Engineer: A lone arginine stands among the greasy helix residues of this site, on a winged helix-turn-helix transcriptional regulator from Acidimicrobiales.

The target sequence is: MVQPKLSPVEMTLVRLLQKNARMTNKDLAKAAGIAESTCLEKVRSLQQRGVIRGWHAEVDLAAIGRPIRVLISVRLQPKTTEAVNRFQQEVLAADETLSVATVAGNDDFIVEVAVADVDHLRSFLFEHITNQPHVTDTHTLLVYDYRRKSVIEPVADDDGV

The starting binder is: GEEEVEIEREVKELGRTEDSELVELTVRQRARAGGRTFNVSFKLFLLFRRDDDKAAEKIRELLDELAELARDQVEAWERRVRAER

How do they meet?

Analyst: Every structure here is a prediction, and every verdict on binding is computed from those structures, not measured. Residues numbered above 100 are the target's, and the rest are the binder's. The binder's third strand pairs with the target strand from T136 to L142, while its helix lies against the target helix carrying that arginine, R122.

Engineer: What does the first trial, S41L/F42Q/R79N/R80L, do?

Analyst: It is predicted to weaken binding greatly. S41 hydrogen-bonds to H139, F42 rests against L125 and T140, and R80 bonds to the backbone of T130 and V135. The replacements plausibly give up these interactions, but the variant has no reliable placement to inspect.

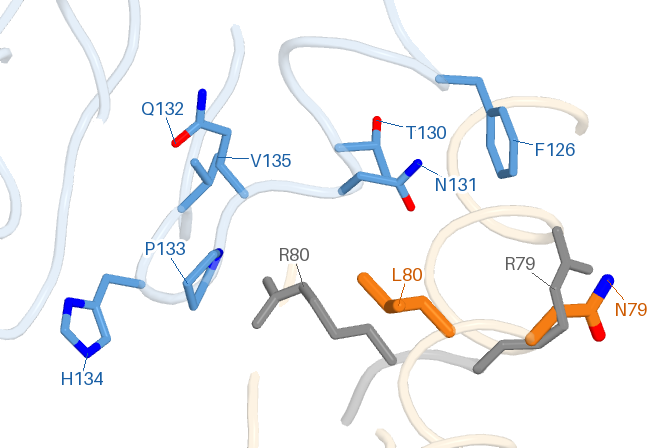
R80L and R79N near target F126, T130 and V135, with old side chains gray, new ones orange and target residues blue. Here and below, any dashes link polar atoms that lie close in one sampled model; a bond that most other predictions lack is treated as absent in the text.

Engineer: How about L47D/L69W?

Analyst: It ranks far lower. L47 touches Y144, and L69 sits against V118 and R122. A charge at the first or a bulky ring at the second may fit poorly, though the docking is too uncertain to tell.

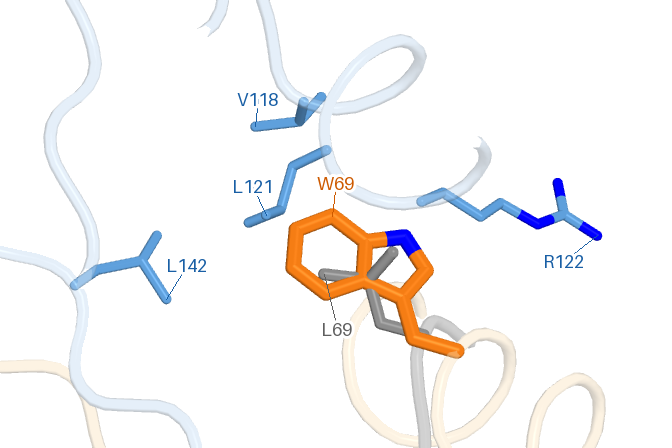
L69W beside target V118, L121 and R122.

Engineer: And F38V/N39K/S41N/L69Q?

Analyst: That is expected to hurt. Along the paired strand, F38 covers T136 and T138, N39 hydrogen-bonds to D137, and S41 to H139. Changing all three, along with L69, leaves no dependable model of the complex.

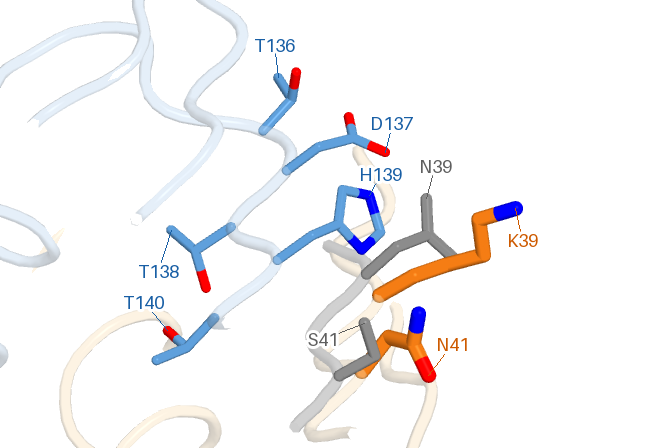
S41N and N39K laid onto the earlier pose, by target D137 and H139.

Engineer: What comes of K43Q/L69D/Q73F/W77N?

Analyst: It is predicted to bind much more weakly, with its position unresolved. Phenylalanine cannot make Q73's hydrogen bonds to T130 and T138, and aspartate brings charge near V118. Either could contribute.

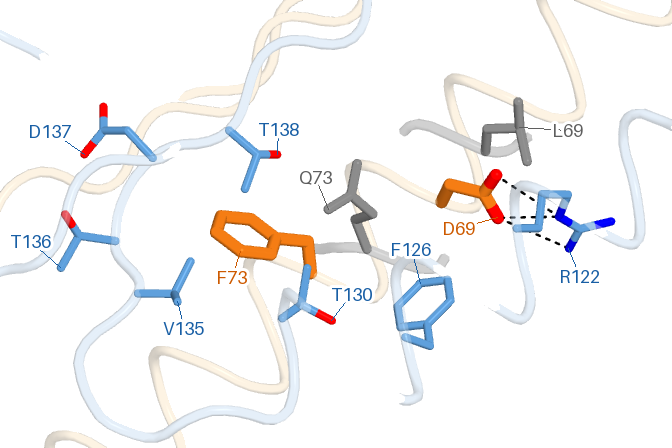
Q73F and L69D near target R122, T130 and T138.

Engineer: Next is E65I/L66V/L69D/W77L.

Analyst: It ranks far lower, without a trustworthy binding mode. E65, L66 and W77 only graze the target, so suspicion falls on losing L69's hydrophobic contact, although that edit is not isolated.

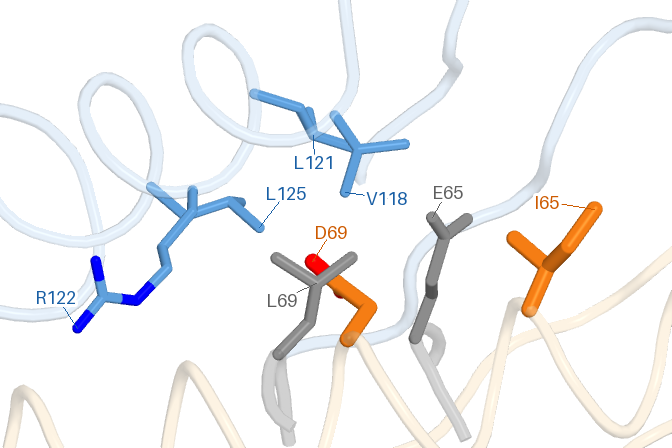
L69D and E65I by target V118 and R122.

Engineer: What about L14I/F42Y/F45A/W77F?

Analyst: The ranking is about unchanged, so the start remains the working design. Y42 keeps the contacts with L125 and T140, and even little A45 reaches Y144, though L47 loses touch with it. Position 45 appears not to need a ring.

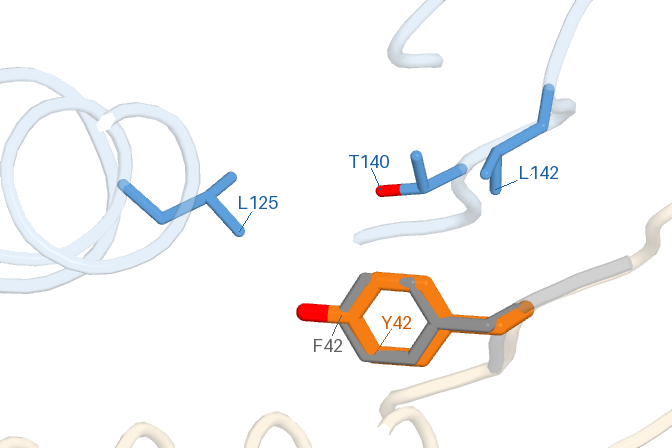
F42Y against target L125 and T140.

Engineer: How does F42W/F45Y/L69M/D72F fare?

Analyst: It is predicted to weaken binding. W42 reaches further, to L121 and L142, and M69 trades V118 for L121. F72 gains F126 but gives up the salt bridge to R122, while Q73 and A76 lose their bond and contact with T130. The added bulk may disturb how the helix sits.

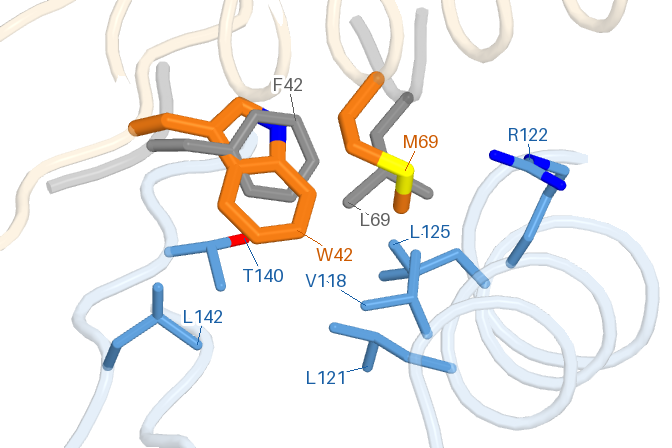
F42W and L69M among target L121, R122, L125 and L142.

Engineer: And F38K/N39D/E65M/L69V?

Analyst: That is expected to hurt badly. Lysine removes the ring lying over T136 and T138, and D39 would face the like-charged D137. These are only inferences, since the variant cannot be placed with confidence.

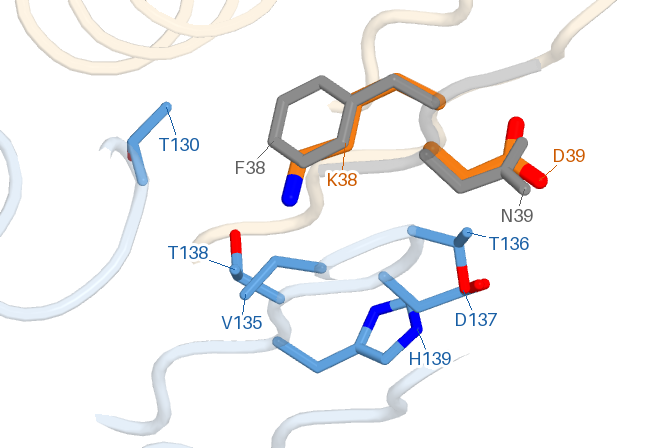
F38K and N39D laid onto the earlier pose, by target T136, D137 and T138.

Engineer: What happens with K43T/L44T/E68D/D72G?

Analyst: It is predicted to bind more tightly and becomes the working design. T43 keeps the backbone bonds to T140 and L142, and T44 still touches L142. Threonine favors strands, which may help. G72 gives up the R122 salt bridge and D68 only brushes that arginine, so the contacts don't explain the gain.

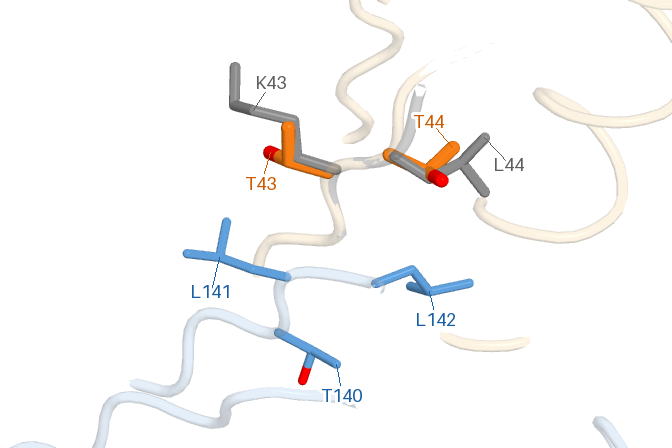
K43T and L44T along target T140, L141 and L142.

Engineer: From there, F38I/F45Y/E65K/A76S?

Analyst: It ranks about level and is not kept. I38 holds T136 but loses T138, and K65 leaves V118. Y45 and S76 preserve the contacts with Y144 and F126.

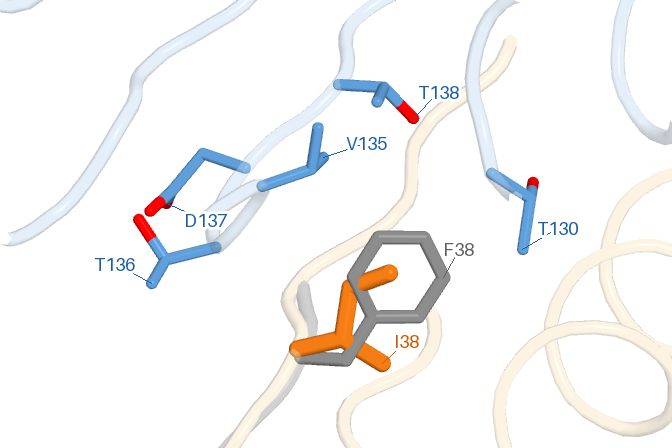
F38I beside target T136 and T138.

Engineer: What of F38L/F42T/W77Y/R79M?

Analyst: It ranks lower. L38 trades T138 for T130 and V135, T42 loses L125, and Y77 only skims T130. M79's closer contact with F126 evidently does not compensate, but no single edit can be blamed.

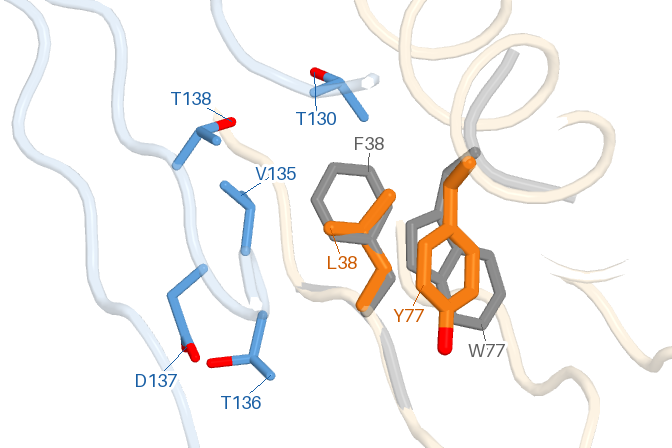
F38L and W77Y near target T130, V135 and T136.

Engineer: How about Q73E/A76V?

Analyst: The pair is predicted to strengthen binding and is carried forward. E73 keeps the hydrogen bonds to the hydroxyl-bearing T130 and T138 and now touches F126. V76 extends alanine's reach from F126 to T130 and N131, and R80 gains a bond to the Q132 backbone. Together, the edits seem to seat this end of the helix more snugly.

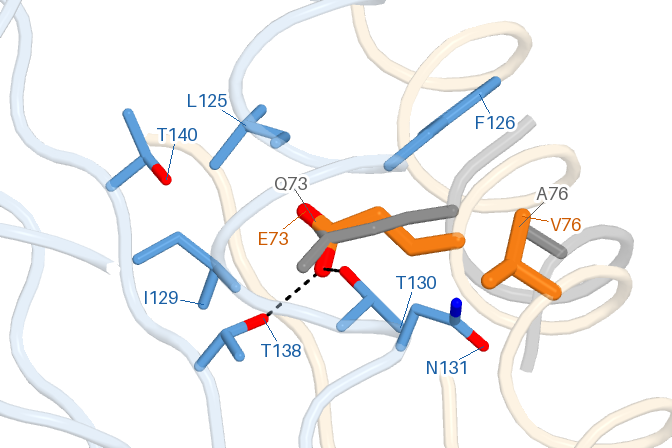
Q73E and A76V among target F126, T130, N131 and T138.

Engineer: And V40Y/V76L?

Analyst: It is predicted to bind far more weakly, with no settled arrangement. V40 scarcely meets T138 and H139, while V76 nestles against F126, T130 and N131. Both replacements are larger, so crowding is plausible at either.

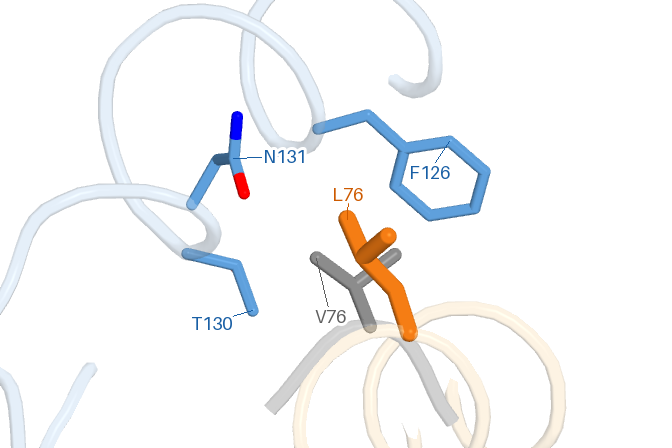
V76L by target F126, T130 and N131.

Engineer: What does T37Y/F38W/N39H/E73Q do?

Analyst: It ranks far lower. W38 spreads onto V135 and D137, but H39 keeps only the backbone pairing and loses the bond to D137. Q73 misses T138, although glutamine reaches it in the starting design, and V76 loses N131. Broader coverage seems a poor exchange for those hydrogen bonds.

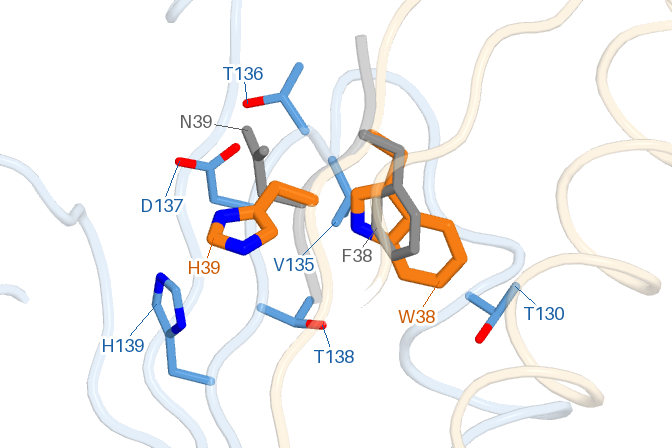
F38W and N39H along target T136, D137 and T138.

Engineer: Next is T37V/F42L/F45V/E65L.

Analyst: This is expected to help, and it becomes the working design. L65 offers V118 a hydrophobic partner in place of a charged one, V45 still meets Y144, and E73 adds contact with T130. L42 retains T140 but loses L125, as T42 does, so that contact looks dispensable. The credit cannot be divided.

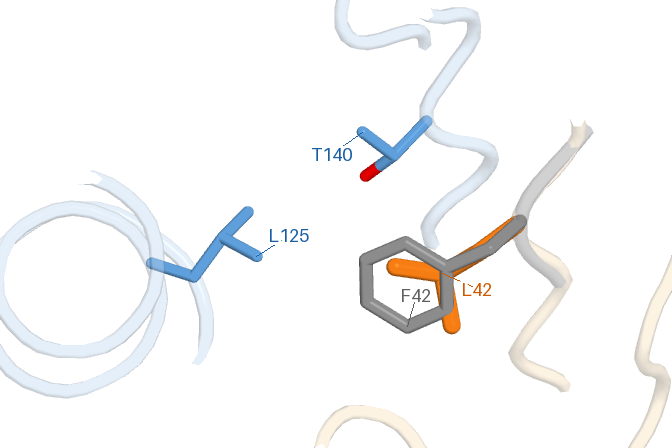
F42L near target L125 and T140.

Engineer: How does F38L/T44V/V45I/L69M fare?

Analyst: It is predicted to weaken binding. L38 picks up V135 but loses T130, D137 and T138, and R80 loses its bond to the T130 backbone. V44 and I45 keep their partners, and M69 adds L121. Leucine may cover the strand less well than phenylalanine.

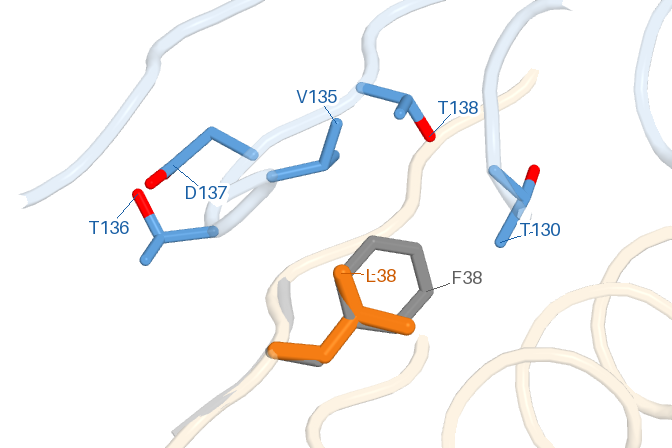
F38L by target T130, V135, T136 and T138.

Engineer: And I7E/V40S/T44A/L47R?

Analyst: It ranks higher and is kept. A44 still touches L142, S40 grazes T138 as valine does, and neither E7 nor R47 makes a lasting target contact. The contacts leave this gain unexplained.

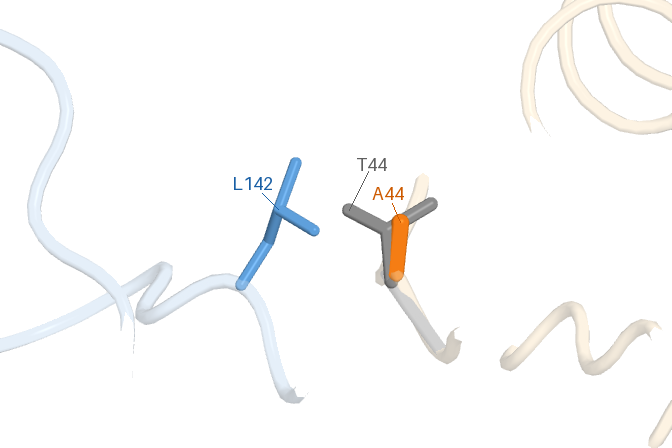
T44A beside target L142.

Engineer: Which design is best overall?

Analyst: That last one, which ranks far above the start and has a confidently predicted interface. It accumulates K43T/L44T/E68D/D72G, Q73E/A76V, T37V/F42L/F45V/E65L and I7E/V40S/T44A/L47R.

Its sequence is: GEEEVEEEREVKELGRTEDSELVELTVRQRARAGGRVFNSSLTAVLRFRRDDDKAAEKIRELLDLLADLARGEVEVWERRVRAER

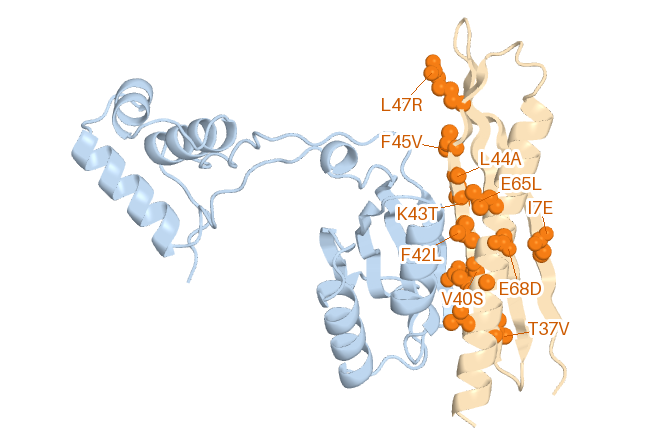
The final complex, with the target pale blue, the binder pale orange and side chains that differ from the start as orange spheres.

Engineer: So what does this target want from a binder?

Analyst: The predictions favor a strand paired through the backbone at 39, 41 and 43, with small polar N39 and S41 bonding to D137 and H139. F38 supplies a flat ring over T130, T136 and T138. Modest side chains suffice at 42, 44 and 45, facing T140, L142 and Y144.

On the helix, they favor leucines at 65 and 69 against V118 and R122, and an acid, finally D68, forming a salt bridge with R122. E73 accepts hydrogen bonds from T130 and T138, compact V76 fits against F126, and R80 bonds to the backbone of T130, Q132 and V135.

They argue against replacing L69, N39 or S41, since every variant doing so ranks lower, and against extra bulk such as tryptophan at 38 or 42, or V40Y/V76L. These edits all come in groups, so each warning about a single position remains an inference.